# A nanobody against a Bacillus antiterminator Q family protein

Our target was a protein of the antiterminator Q family from Bacillus, or possibly one domain of it. The site lay almost entirely on helices and mixed hydrophobic side chains with charged and polar ones.

The target sequence: METRRYTGDEAASDLIIDLKEAIRLAKLTDKQRDVLQLHYVFGYKQREIGAQLGIERSVVSRHLLAAEKKITKVYAHWSKLDRIGGYSI

The starting nanobody: QVQLVESGGGLVQAGDSLRLSCAASGLDFSSYAMGWFRQAPGREREFVASITSSGLTTYGTDSVKGRFAISRDNAKNTMYLQMNSLKPEDTAVYYCAADLTDIGLLVWDYWGQGTQVTVSS

Residues were numbered sequentially along each chain, without an antibody numbering scheme. On the target, the site included basic K20, R24 and R33, acidic D30 and D34, polar Q37, and hydrophobic residues such as L19, I23, L36, L38, V41 and F42.

In each round, a script made replacements in the current lead, meaning the best design up to that point. All structures and binding effects were model predictions, and experiments might tell a different story.

## CDR3 and the framework end of CDR2

We began with T101->V in the binder's CDR3, and the variant was predicted to associate with the target far less readily than the starting design. Threonine had rested against the target's K20 and I23, whereas the valine variant could not be placed reliably. Valine has nearly the same shape but carries a methyl in place of the hydroxyl. That hydroxyl may have helped organize the loop, although the contacts did not show how.

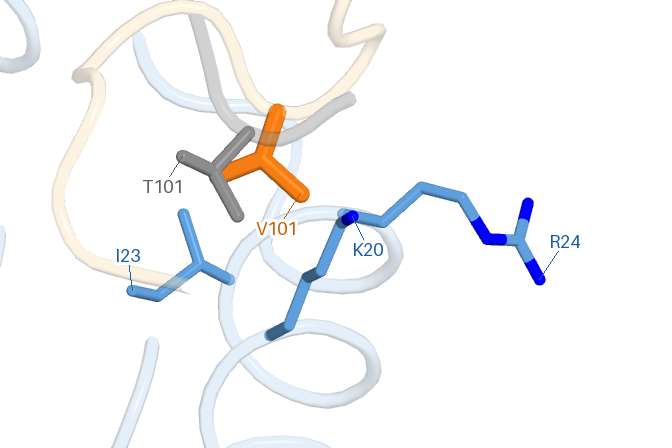
T101->V near target K20, I23 and R24, with the old side chain in gray, the new one in orange and target residues in blue. In every panel, a dashed line is a polar contact in that particular model; the text follows the consensus of the predictions, so the two can differ.

Round two brought G104->L/L106->T, which in the predictions strongly disfavored complex formation relative to the current lead. Binder G104 had only grazed target Q37 and V41, and binder L106 had no consistent partner. Afterward, no convincing bound arrangement emerged. The loop may have needed glycine's flexibility or leucine's hydrophobic bulk, but this pair could not tell us which.

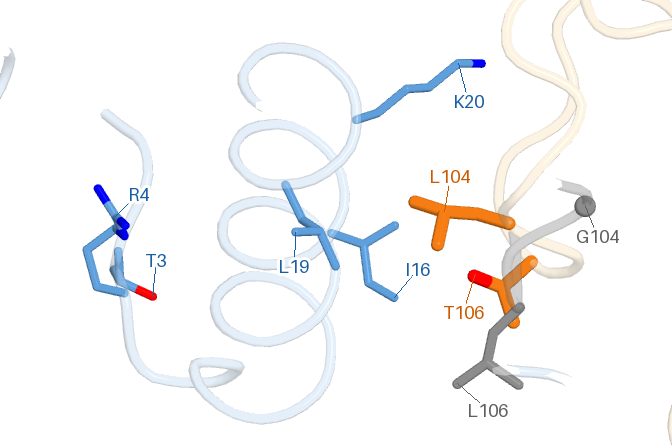
G104->L/L106->T, shown with target T3, R4, I16, L19 and K20.

Next came T58->V in CDR2, and predicted engagement stayed about the same as for the current lead. Threonine and valine both lay against the target's F42. The aromatic ring apparently accepted either small branched side chain, with or without a hydroxyl. The replacement was not carried forward.

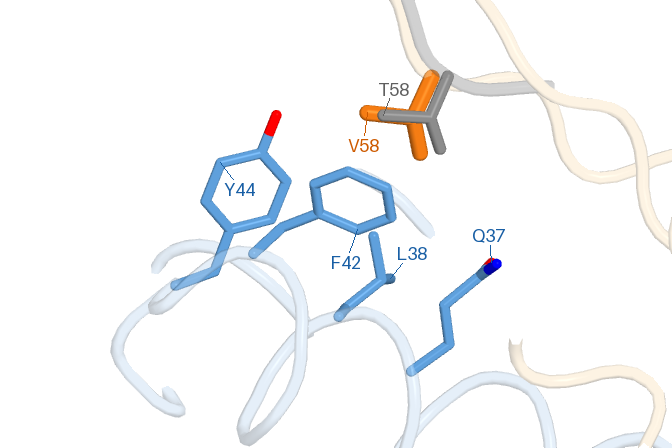
T58->V beside target Q37, L38, F42 and Y44.

With L105->N, back in CDR3, predicted affinity was far lower than that of the current lead. Leucine had leaned on target L19 and K20, and the asparagine variant had no dependable placement. Lysine offers a hydrocarbon stem as well as a charge, so both partners could suit leucine. A shorter, polar amide probably covered them poorly.

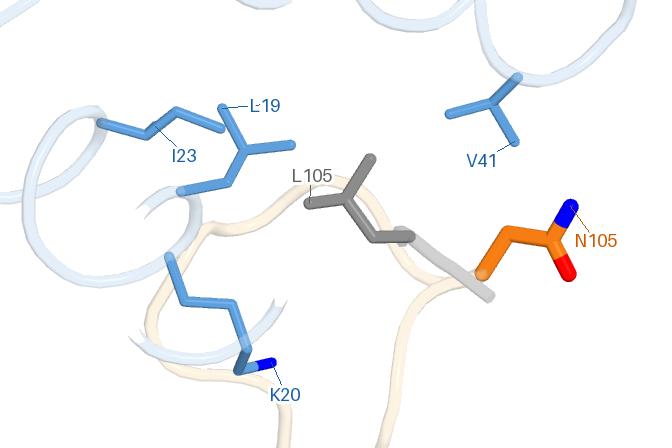
L105->N with target L19, K20, I23 and V41.

## CDR1 and CDR2

Round five paired replacements in CDR1 and CDR2, S31->T/T57->I, and the predictions placed the variant above the current lead. Binder position 31 had no consistent target contact before or after, while position 57 went from none to a light brush with target Q52. So small a difference hardly explained the gain, and neither replacement was tested alone. Both were carried forward in the new lead.

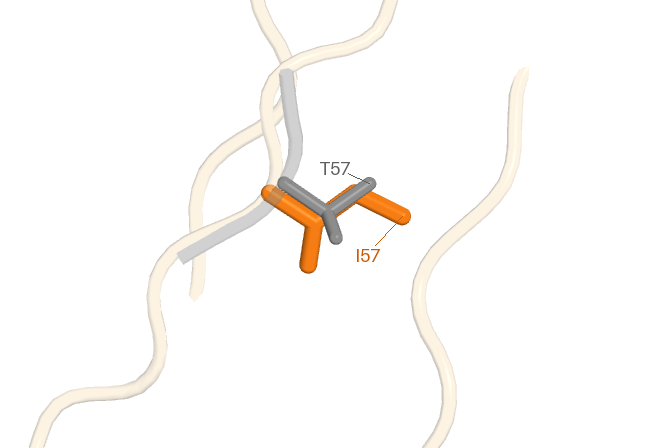
T57->I, with no target residue close enough to be drawn.

On that background, T58->V was tried again, and the computed outcome for binding was essentially no change. Either side chain still sat against target F42. Seeing this in two backgrounds strengthened the inference that shape mattered more here than the hydroxyl. The current lead kept its threonine.

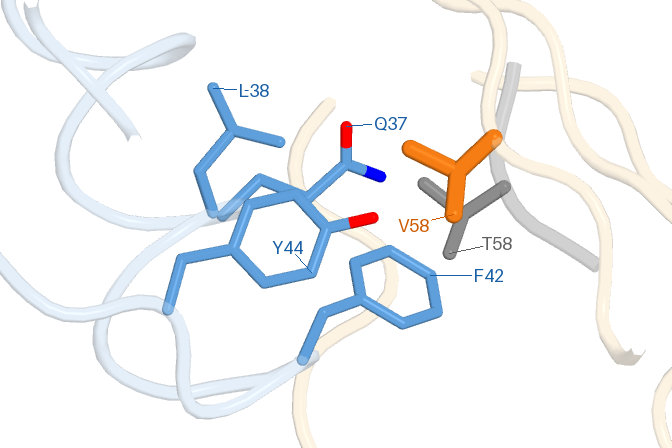
T58->V among target Q37, L38, F42 and Y44.

The next variant, S53->D in CDR2, was predicted to associate much less readily than the current lead. Serine had been just within reach of target D30 and R33, and with aspartate the bound arrangement became uncertain. We might imagine a carboxylate pairing with that arginine, but the target also presented D30 and D34 nearby. Repulsion or crowding may have outweighed any attraction.

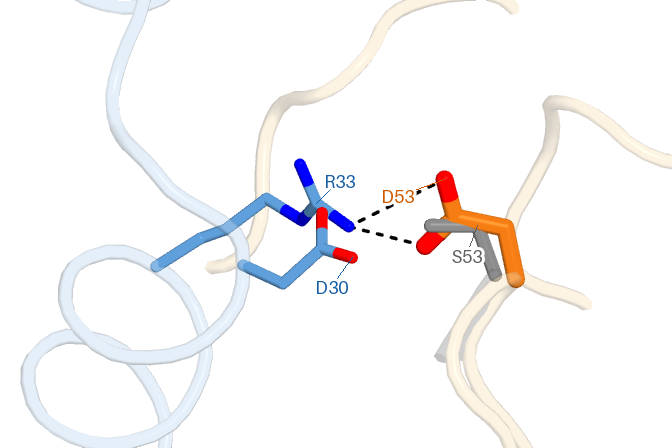
S53->D near target D30 and R33.

Round eight made L56->R, also in CDR2, and modelled complex formation was strongly disfavored relative to the current lead. Leucine had nestled against target D34 and L38, while the arginine variant found no reliable fit. Although D34 offered an opposite charge, a long, charged side chain was probably a poor substitute for the hydrophobic contact with L38.

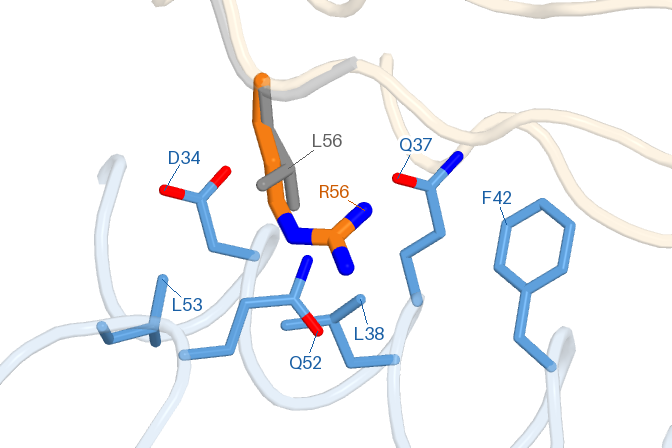
L56->R laid onto the earlier design's pose, with target D34, Q37, L38, F42, Q52 and L53.

Then came A33->L in the binder's CDR1, and predicted engagement intensified compared with the current lead. Alanine had made no lasting contact, whereas the longer leucine just reached target Q37. It may have filled spare room at the interface or supported the neighboring loops, since that faint contact alone was a thin explanation. This variant became the current lead, retaining T31 and I57.

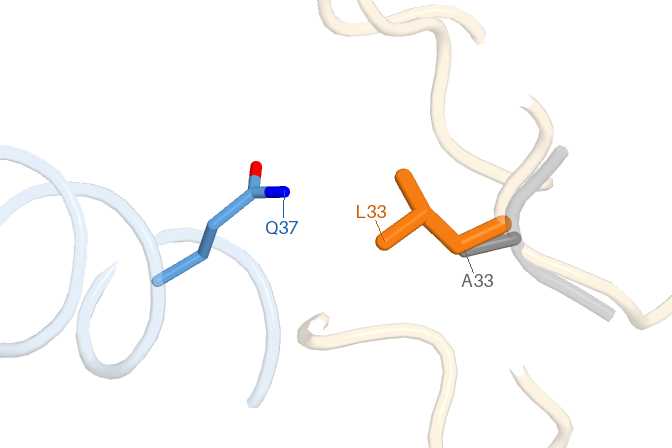
A33->L beside target Q37.

## Around the target's Q37

For I103->N in CDR3, expected affinity fell far below that of the current lead. Isoleucine had fitted among target I23, R33, L36 and Q37, with a backbone hydrogen bond to Q37. The variant gave no trustworthy bound structure. Asparagine could in principle make the same backbone bond, so the likelier problem was a small polar side chain in a space suited to isoleucine.

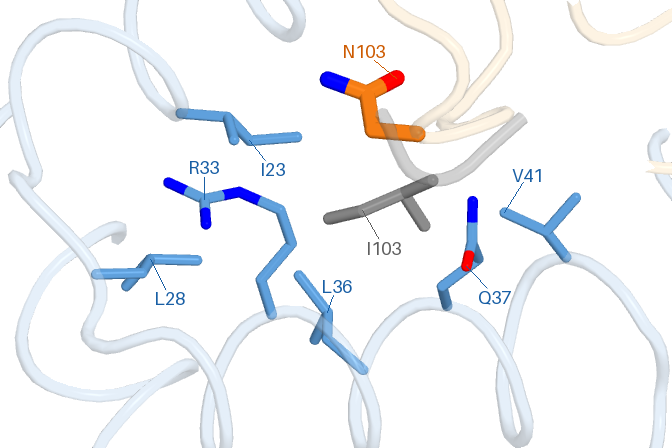
I103->N among target I23, L28, R33, L36, Q37 and V41.

Round eleven combined S54->A/G104->A, and the predictions put it far below the current lead. Without its hydroxyl, binder position 54 lost the hydrogen bond to target D34, and it now only skimmed D30. The new A104 met target F42 and made a backbone hydrogen bond to Q37, while binder I103 lost its own bond to Q37 and its contact with L36.

Binder L105 also shifted from target V41 to K20, and binder T101 reached target R24. New contacts therefore did not guarantee a better design. The cost could have come from the missing hydroxyl, the rearranged CDR3 contacts, or both.

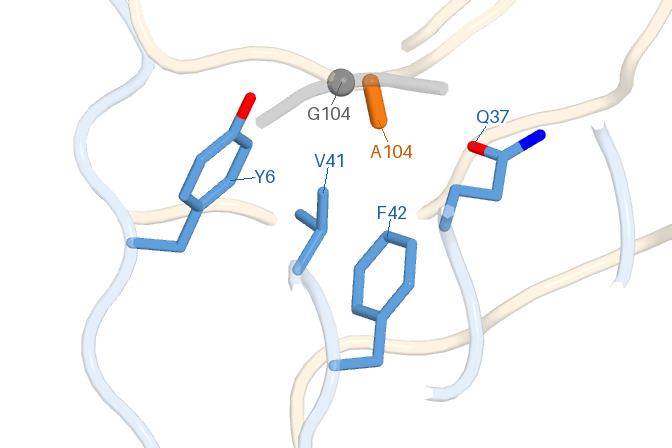
G104->A with target Y6, Q37, V41 and F42.

The next replacement was S50->Y in CDR2, and the predicted result was a steep decline in binding from the current lead. Serine had made only glancing contact with target Q37 and F42, and the tyrosine variant could not be positioned with confidence. An aromatic ring can pair well with phenylalanine, but here there was probably too little room for one.

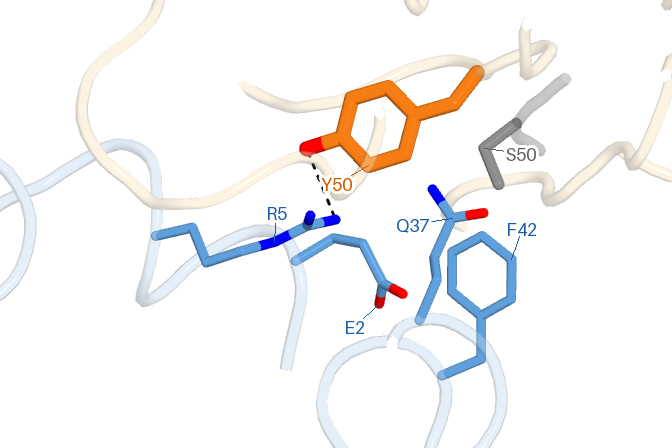
S50->Y with target E2, R5, Q37 and F42.

## CDR3 and the target's K20, R24 and R33

With G104->Q/D109->R, the binder was predicted to associate far less readily than the current lead. Binder G104 had lightly touched target V41, and binder D109 had formed a salt bridge with target K20. No well-defined complex remained. Reversing the charge opposite a lysine was a plausible cause, but glutamine also added bulk to the loop, and the two effects could not be separated.

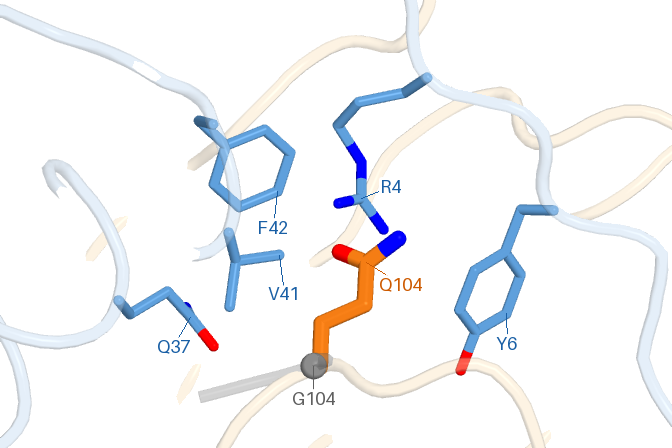
G104->Q near target R4, Y6, Q37, V41 and F42.

Round fourteen tested I103->L, which was computed to disfavor complex formation heavily relative to the current lead. Yet leucine retained target I23, R33, L36 and Q37 as partners, along with the backbone hydrogen bond. Elsewhere, binder V107 gained contact with target I16, and binder D102 came close to the similarly charged target D34.

The contacts at position 103 did not explain the loss. Leucine branches one carbon farther from the backbone than isoleucine, which may have altered the fit and nudged the two acids together.

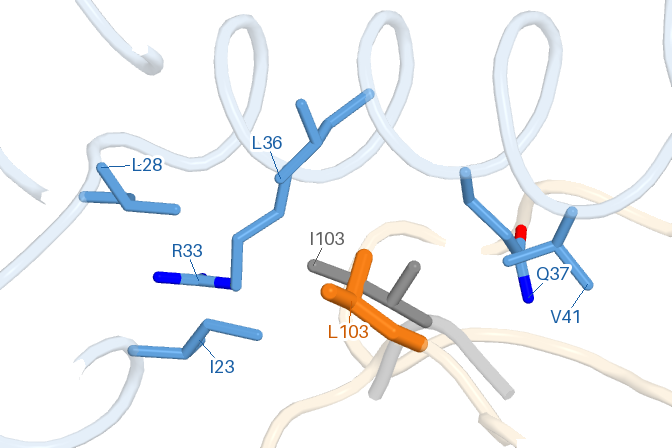
I103->L surrounded by target I23, L28, R33, L36, Q37 and V41.

After L100->G/G104->R, predicted engagement waned sharply against the current lead. Glycine gave up the contact that leucine had made with target R24. The new arginine lay against target V41 and bonded to Q37 through the backbone.

Binder D102 also gained a backbone hydrogen bond to Q37, binder V107 reached target I16, and binder D109 formed a salt bridge with R24. However, binder F47, S54 and I103 lost their packing against target F42, D30 and L36, respectively. This suggested a shift across the whole interface, which could not be assigned to either replacement alone.

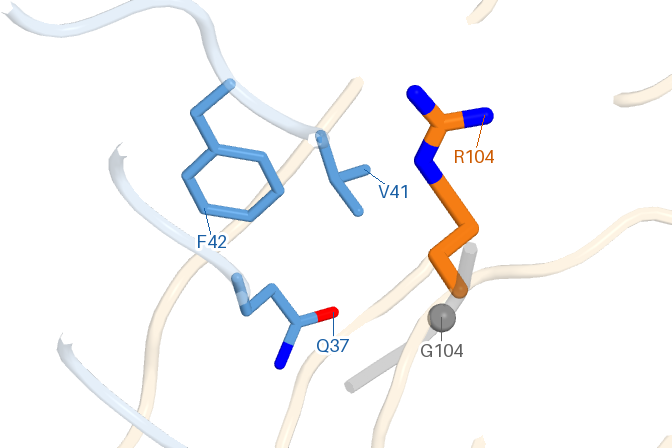
G104->R beside target Q37, V41 and F42.

For S53->H/I103->F, modelled affinity was much lower than for the current lead. Serine had sat at the fringe of target D30 and R33, and isoleucine among I23, R33, L36 and Q37. With both rings introduced, no credible bound arrangement was found. Either could have crowded the interface, and both positions had already proved sensitive to single replacements.

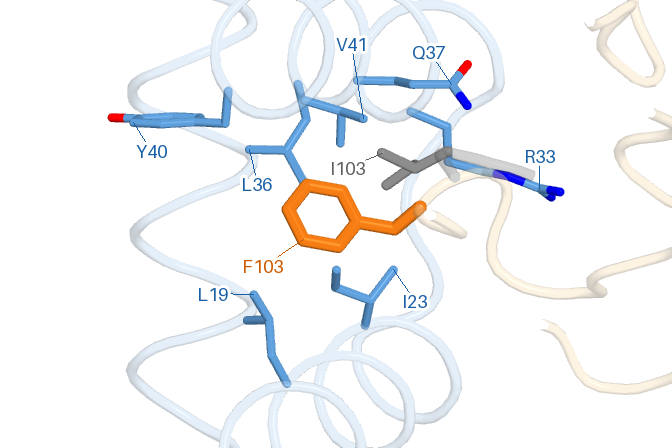
I103->F with target L19, I23, R33, L36, Q37, Y40 and V41.

Round seventeen made L100->I/D102->S, and the predictions ranked it far beneath the current lead. Isoleucine preserved leucine's contact with target R24. Aspartate had both packed against target R33 and formed a salt bridge with it, whereas serine merely brushed R33 and Q37. The lost charge pair was the most visible difference, although the changed branching at binder position 100 may also have contributed.

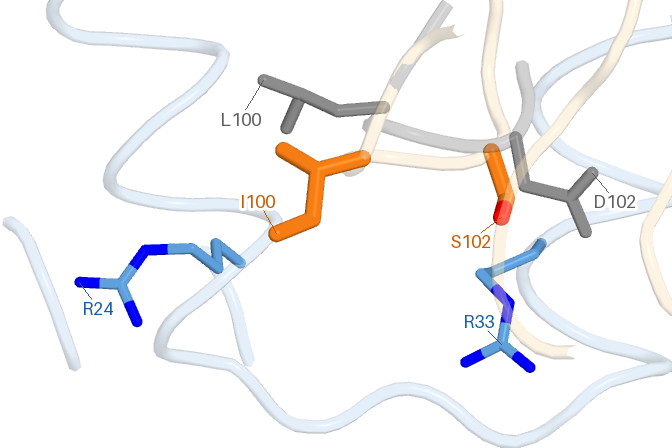
L100->I/D102->S beside target R24 and R33.

## The whole interface

The best design overall came from round nine and carried S31->T/A33->L/T57->I. It was predicted to bind far better than the starting nanobody, with moderate confidence in the modelled interface.

Its sequence: QVQLVESGGGLVQAGDSLRLSCAASGLDFSTYLMGWFRQAPGREREFVASITSSGLITYGTDSVKGRFAISRDNAKNTMYLQMNSLKPEDTAVYYCAADLTDIGLLVWDYWGQGTQVTVSS

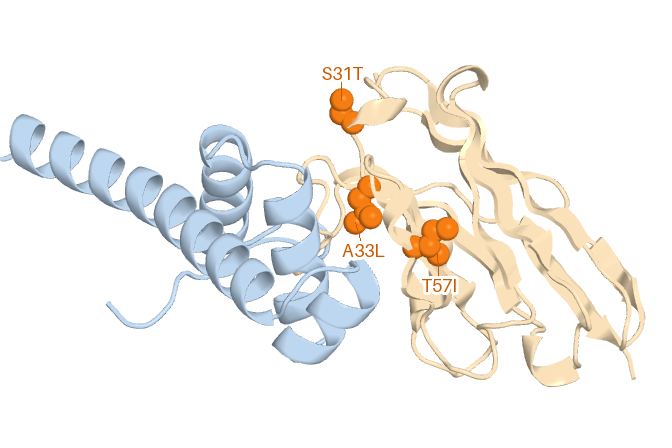
The whole final complex, with the target in pale blue, the binder in pale orange and the side chains of S31->T/A33->L/T57->I as orange spheres.

So what did this target want from a binder? The predictions favored a CDR3 with isoleucine at 103, fitted among target I23, R33, L36 and Q37, and threonine at 101 against K20 and I23. They preferred leucine to asparagine at 105, which ended up beside target V41, while binder L100 and L106 covered target R24 and I16. The favored design also met positive charges with acids, pairing binder D99 and D109 with target K20 and binder D102 with target R33, though none of those acids was tested alone.

In CDR2, the predictions favored small serines at 50 and 53 and a hydrophobic leucine at 56 against target D34 and L38. Binder S54 supplied a hydrogen bond to D34. Target F42 was covered by the binder's framework F47 and by position 58, where threonine and valine served about equally.

The predicted gains came from the margins of the interface, through leucine at binder position 33 and the pair T31 and I57. The predictions argued against polar substitutes for the hydrophobic contacts, a bulky ring at 50, an acid at 53, and even close chemical relatives at 101 and 103. Keeping glycine at 104 also looked prudent, although every replacement there came with a second change.